Our target is a TIGR01621 family pseudouridine synthase from Oceanospirillaceae: MSEQANTPLTIVHETSHWLVICKPQGCSMHTEDGVPGLVVTLSEQLGYPVLPVHRLDKVTSGLLLLAKDSQTAARLSDLFARHRIRKYYLAQSQHKPKKKQGWIKGDMVKGRNGSWLLKRSTHNPAITRFVSVYDDNAKRRLFLLMPHTGKTHQLRVALKSLGSPIDGDQRYGGAAADRTYLHAWALQWKDDDGEHSFTAPPPDGNWSSLPAEWENPAPDQLSP

And here is the 63-residue minibinder we start from: DEVERILEDAIKYAETLLRLYKKSDEIDAEDISLMASAHAVNLVRKLNQAFKRMGIKGELTLN

Folding the sequences together gives this model.
Amino acid sequence: MSEQANTPLTIVHETSHWLVICKPQGCSMHTEDGVPGLVVTLSEQLGYPVLPVHRLDKVTSGLLLLAKDSQTAARLSDLFARHRIRKYYLAQSQHKPKKKQGWIKGDMVKGRNGSWLLKRSTHNPAITRFVSVYDDNAKRRLFLLMPHTGKTHQLRVALKSLGSPIDGDQRYGGAAADRTYLHAWALQWKDDDGEHSFTAPPPDGNWSSLPAEWENPAPDQLSP
Amino acid sequence: DEVERILEDAIKYAETLLRLYKKSDEIDAEDISLMASAHAVNLVRKLNQAFKRMGIKGELTLN
């Protein structure tokens, strides 16, 4: 029962200086316990080195941007640090949230056993905007999450704080499921080469249907 | 020449490591760790390539 299949990583788009892949869930960014991390594995698959410019949790699937050279890595990392790249995530939870849309803001501090905690203070806050819809047939809520920061476990902690821990997210109290239901759905940014916009469907799992307006998410997205 | 090109590539990786160090208070620690590790691996790889072509004995490793 090995989940470490030698499956090629899906390339969504590639340029001479960077590429976008769809990371499978369960694939760590870091080399751990002797298993090469995603960056090492992808570099071997491609036959040339790639460099990380942001990261996803091991349990998270979806869009990941990587640089093909150090200068591009520095440029793209700066765009993430300055919040010039819009990120949209999908998540599911069977638990009713305290609120169905809005903002979640707070400092994050490390807790026990690799967990993170959300505080009420806002000296250097994690910032997440979200909307959601309820799937009455599946008895669960689908979230569109728009993080404005990139802190460790940010979205998992944000949804836990709403009372809607992500299904399958054992660390943060999610209901048992076949995976952690968190997926990096869209990446959007502008640079000197133009406008870039990518989506990728979740590679596995049983997901509720997306509302049509989430298929091409926009920065000023409002419910009619 | 080829050795010069290899060493110029190594310099680019080292310059990025210095840049990451200078920005360490501005960027998430886990992001810094991931980026620094990736650049360090490539720096070592380039140095070993240059050593081999120069006839320098020895091999650098990170582990």
């Amino acid at each position: 029962m090995s989940e470490q299949a030698n499956t090629p990583l899906t390339i969504v788009h590639e340029t001479s200086h960077w590429l976008v892949i769809c990371k499978p869930q369960g694939c760590s960014m870091h080399t751990e316990d002797g298993v090469p991390g995603l960056v090492v594995t992808l570099s071997e698959q491609l036959g040339y080195p790639v460099l990380p410019v942001h990261r996803l949790d091991k349990v998270t699937s979806g869009l990941l941007l990587l640089a093909k050279d150090s200068q591009t890595a520095a440029r793209l990392s700066d765009l993430f640090a300055r919040h010039r790249i819009r990120k949209y995530y999908l998540a599911q939870s069977q638990h009713k949230p305290k609120k169905k849309q809005g903002w979640i803001k707070g400092d994050m501090v490390k807790g026990r056993n690799g967990s993170w905690l959300l505080k009420r203070s806002t000296h250097n806050p994690a910032i997440t905007r979200f909307v959601s819809v309820y799937d009455d047939n599946a008895k669960r809520r689908l979230f569109l999450l728009m993080p404005h920061t990139g802190k460790t476990h940010q979205l998992r902690v944000a949804l836990k704080s709403l009372g809607s821990p992500i299904d399958g997210d054992q660390r943060y109290g999610g209901a048992a499921a076949d995976r952690t239901y968190l997926h990096a759905w869209a990446l959007q940014w502008k640079d000197d080469d133009g406008e870039h916009s990518f989506t990728a469907p979740p590679p596995d799992g049983n997901w509720s249907s997306l509302p049509a307006e989430w298929e091409n998410p926009a920065p000023d997205q409002l419910s009619p | 020449d080829e050795v010069e090109r290899i060493l110029e590539d190594a310099i680019k990786y080292a310059e990025t490591l210095l840049r990451l160090y200078k920005k360490s208070d501005e960027i998430d620690a886990e992001d810094i760790s991931l980026m620094a590790s990736a650049h360090a691996v490539n720096l070592v790889r380039k140095l070993n390539q240059a050593f081999k072509r120069m006839g320098i004995k020895g091999e650098l490793t990170l582990n």

Let's look at the site. The binder's first helix lies against target S70 and A74. Its second covers target M29, H30, L51 and P52, while binder D28 and D31 form salt bridges with target R55. Every structure and verdict here comes from computation, with no affinity measured.

## Step 1: N42G

Binder N42, in the second helix, grazes target P49 and L51. Taken on its own, N42G appears binding-neutral in the prediction. Glycine makes no lasting contact, so the asparagine was probably contributing little. We keep the starting design as the running best.

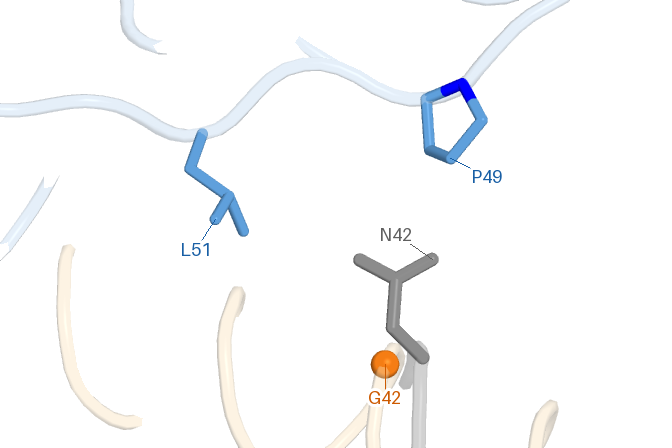
N42G beside target P49 and L51, with the old side chain gray, the new one orange and target residues blue. Each close-up shows one of several predicted models, with close polar atoms joined by dashes; the description keeps to bonds found in a majority of the models.

## Step 2: R45N

Next we examine R45N, one turn along, where the arginine only brushes target P49. Predicted binding is unaffected. Asparagine loses that touch, apparently too light to matter, and R45 stays.

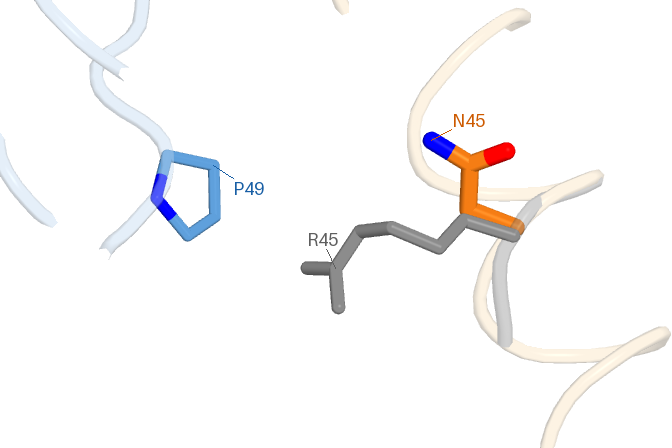
R45N beside target P49.

## Step 3: A38E

Binder A38, midway along the second helix, rests on target P52. Our summary for A38E: a large predicted setback. The binder no longer docks convincingly, so we have no contacts to read. Presumably a larger, charged side chain fits poorly against this nonpolar patch.

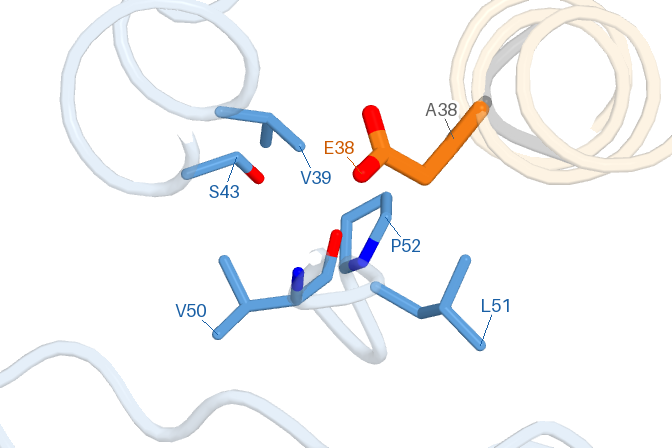
A38E laid onto the earlier pose, with target V50, L51 and P52.

## Step 4: E26Y

Binder E26 sits in the loop between the helices, without a lasting target contact. The expected effect of E26Y on affinity is beneficial. Tyrosine settles against target F80, H83, H148, T149 and G150, probably because a broad ring can bury surface that glutamate left open.

The binder also shifts. Its Y13 trades target L51 for A73 and A74, its T16 gives up a hydrogen bond to S70 and rests on A74, and its K23 loses a salt bridge to D78. This becomes the running best.

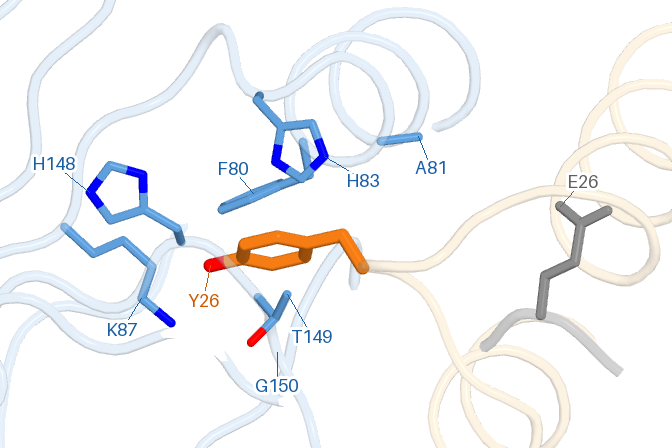
E26Y with target F80, H83, T149 and G150, the old binder laid onto the new pose.

## Step 5: A38L

We return to the alanine on target P52. The model suggests that A38L leaves affinity lower than before. Leucine lies against target L51 instead, the binder moves, and binder D25 and Y26 both lose hold of target H83. Leucine is nonpolar, so size seems to be a problem here even without charge. We keep alanine.

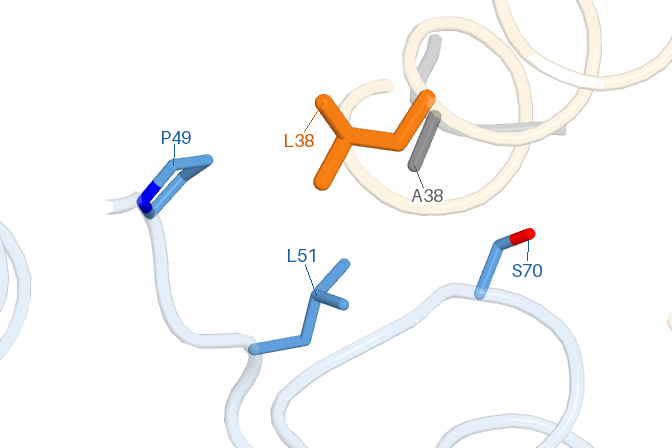
A38L with target P49, L51 and S70, the old binder laid onto the new pose.

## Step 6: Y13F

Binder Y13, in the first helix, lies across target S70, A73 and A74. Carrying Y13F, the binder is predicted to bind less well than the running best. Phenylalanine keeps both alanines but loses S70. The hydroxyl may help fill out this contact, although the tyrosine shows no hydrogen bond here.

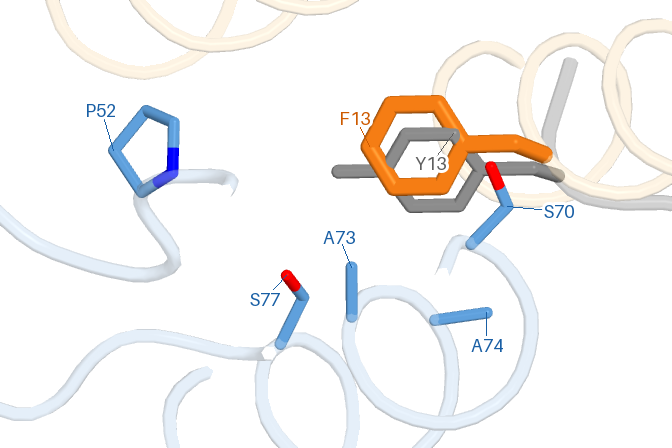
Y13F beside target S70, A73 and A74.

## Step 7: Y13V

Now the same tyrosine, still spanning those target residues, becomes valine. By itself, Y13V appears to disfavor modelled binding. Valine reaches only S70, and new packing by binder H39 on target L51 and S70 does not compensate. Each replacement covers just part of the patch, which may be why tyrosine is preferred.

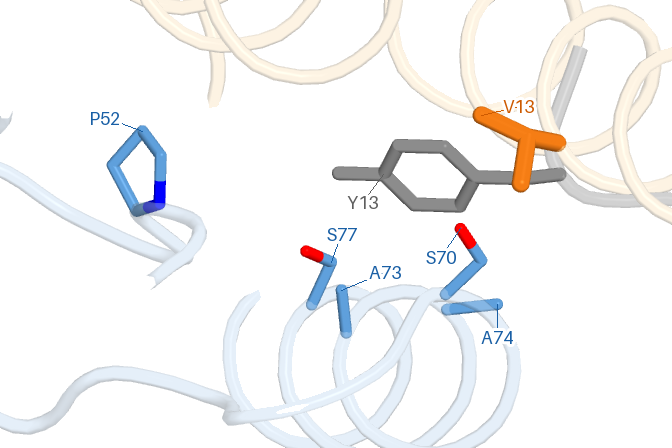
Y13V beside target S70, A73 and A74.

## Step 8: D28Y

Here we examine D28Y, at a binder loop residue that forms a salt bridge with target R55. Predicted binding is greatly diminished, and no reliable placement emerges. Tyrosine removes the negative charge and adds bulk beside the arginine. Either could be responsible, and we keep the aspartate.

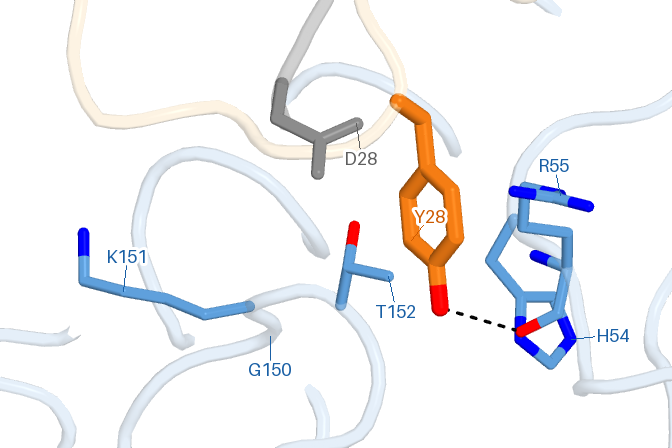
D28Y among target H54, R55, K151 and T152.

## Step 9: R45W

In the running best, binder R45 leans on target P49. The verdict for R45W: a large predicted improvement. Tryptophan covers both Y48 and P49. Nearby, binder V41 meets P49, N42 hydrogen-bonds to that proline's backbone, and A38 reaches target L51, although binder E30 loses a hydrogen bond to T152.

Aromatic rings stack well on proline. Since asparagine made no difference here, the gain likely comes from adding the ring rather than removing the charge. We carry W45 forward alongside Y26.

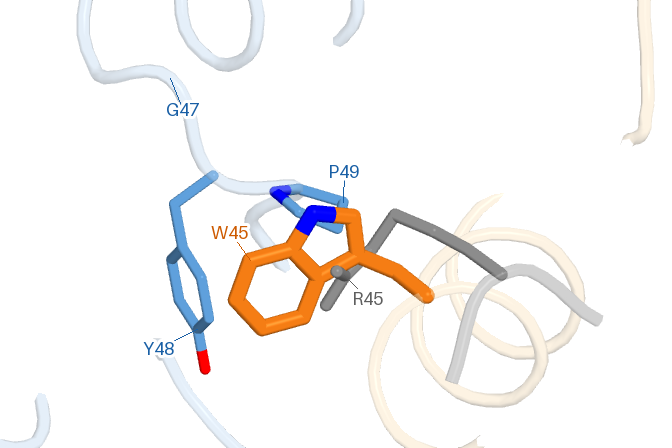
R45W beside target G47, Y48 and P49.

## Step 10: D9R

Binder D9, in the first helix, makes glancing contact with target S70. From D9R, no effect on affinity is expected. Arginine does hydrogen-bond to target Q71, but such a bond may do little more than replace one to water. D9 stays.

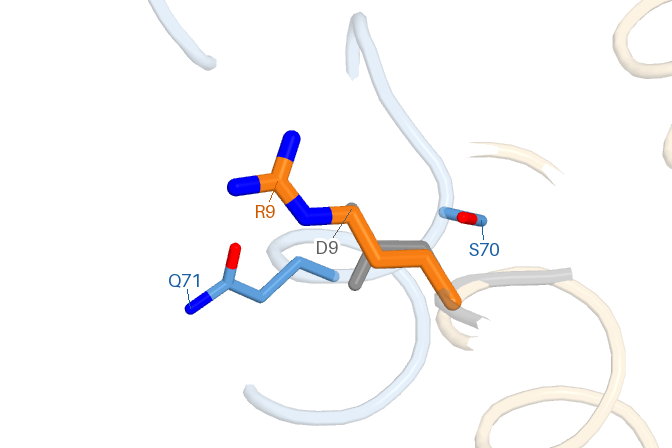
D9R beside target S70 and Q71.

## Step 11: K23D

Binder K23, in the loop, has had no regular target partner since the shift in step 4. The model suggests that K23D leaves affinity where it was. Aspartate finds no partner either, which probably explains why reversing the charge matters so little. We keep the lysine.

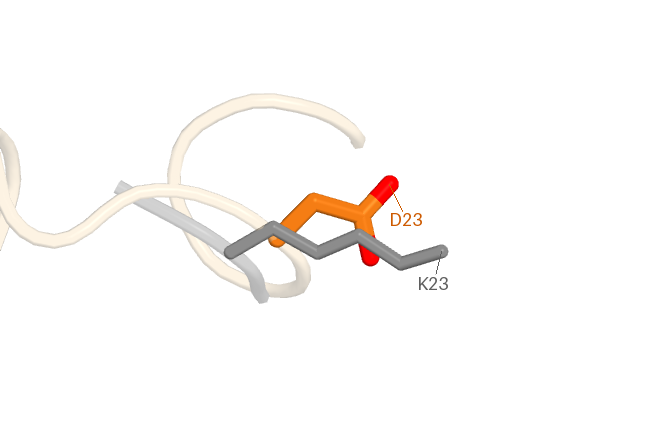
K23D, with no target residue close enough to draw.

## Step 12: D31E

Binder D31, early in the second helix, lies against target R55 and forms a salt bridge with it. With D31E, modelled binding is impaired relative to the running best. Glutamate still touches R55, but the salt bridge disappears, as does the one from binder D28. The charge is the same, so the extra methylene likely spoils the geometry.

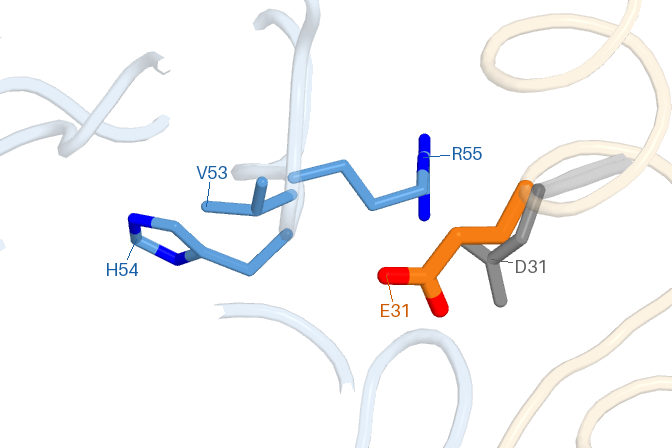
D31E beside target V53, H54 and R55.

## Step 13: L34F

One turn on, binder L34 nestles against target M29, H30 and P52. Taken alone, L34F is predicted to be binding-neutral. Phenylalanine keeps those contacts and adds target V39, but binder D28 and E30 lose their salt bridges to R55, and D28 its hydrogen bond to T152. Gains and losses may cancel, and leucine stays.

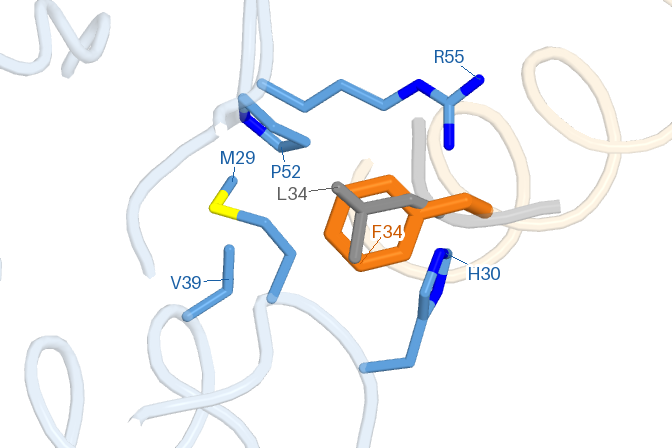
L34F among target M29, H30, V39, P52 and R55.

## Step 14: I27Y

Now consider I27Y, where the binder's loop isoleucine has no persistent contact with the target. Predicted binding is enhanced. Tyrosine packs against target S77, F80 and A81, and hydrogen-bonds to the backbone of V53 and S77. A ring with a polar tip seems well matched to this mixed surface. Binder L20 and M35 give up some packing, but this is our new running best.

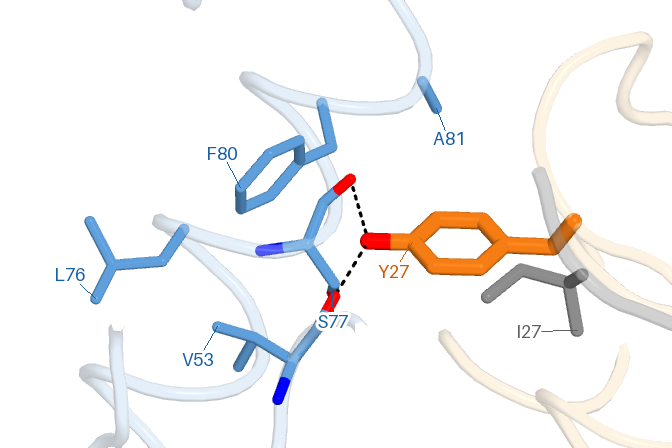
I27Y among target V53, S77, F80 and A81.

## Step 15: A38K

Binder A38 now touches both target L51 and P52. In summary, A38K is a large computed setback, leaving no trustworthy binding pose. Acidic, nonpolar and basic replacements have all fared worse than alanine, the charged ones most of all. I read that as a tight space that also disfavors buried charge.

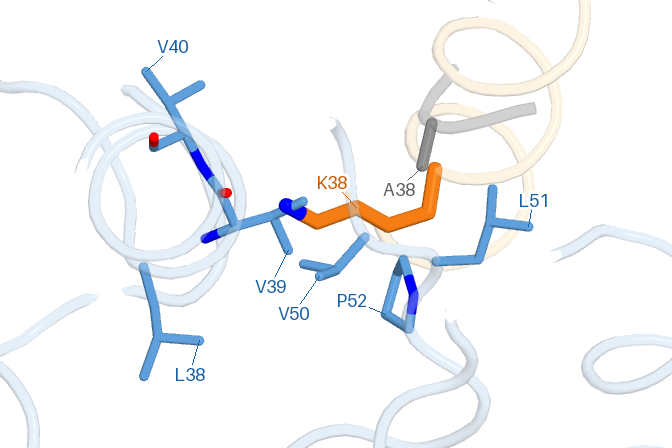
A38K laid onto the earlier pose, with target V39, L51 and P52.

## Step 16: A10L

Binder A10, in the first helix, just skims target S70. The expected effect of A10L on affinity is detrimental. Leucine makes no lasting target contact, while binder Y26 gains packing on target K87 and M35 on P52. These contacts don't explain the decline. We keep alanine.

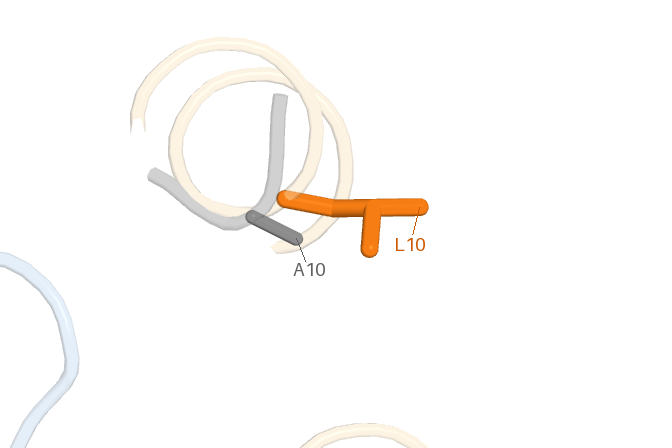
A10L, with no target residue near enough to show.

## What this target wants

The best design overall carries E26Y, I27Y and R45W, and is predicted to bind far better than the start, with a confidently modelled interface: DEVERILEDAIKYAETLLRLYKKSDYYDAEDISLMASAHAVNLVWKLNQAFKRMGIKGELTLN

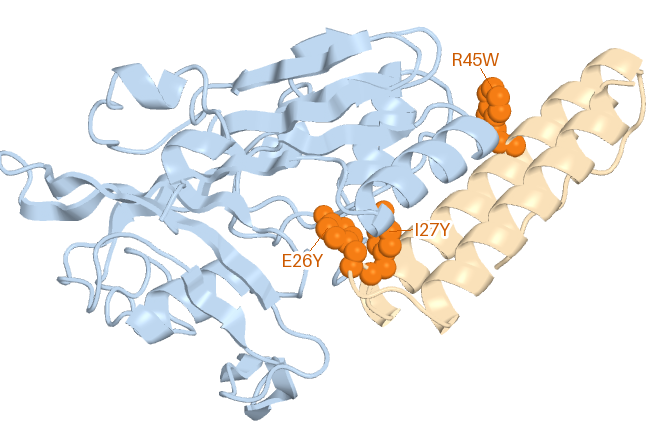
The whole final complex, target pale blue and binder pale orange, with side chains that differ from the start as orange spheres.

So what do the predictions favor? First, aromatic rings at the right positions: binder tyrosines at 26 and 27 around target F80, and tryptophan at 45 over target Y48 and P49. They also prefer tyrosine at binder 13, spanning target S70, A73 and A74.

Second, they favor short acidic side chains at binder 28 and 31, facing target R55. Third, they favor a small alanine at binder 38, against target L51 and P52, with a hydrophobic residue at 34, where leucine and phenylalanine do about equally well.

They argue against bulk or charge at binder 38, tyrosine at 28, a longer acid at 31 and leucine at 10. Binder positions 9, 23 and 42 tolerate the mutations tried, with no predicted gain.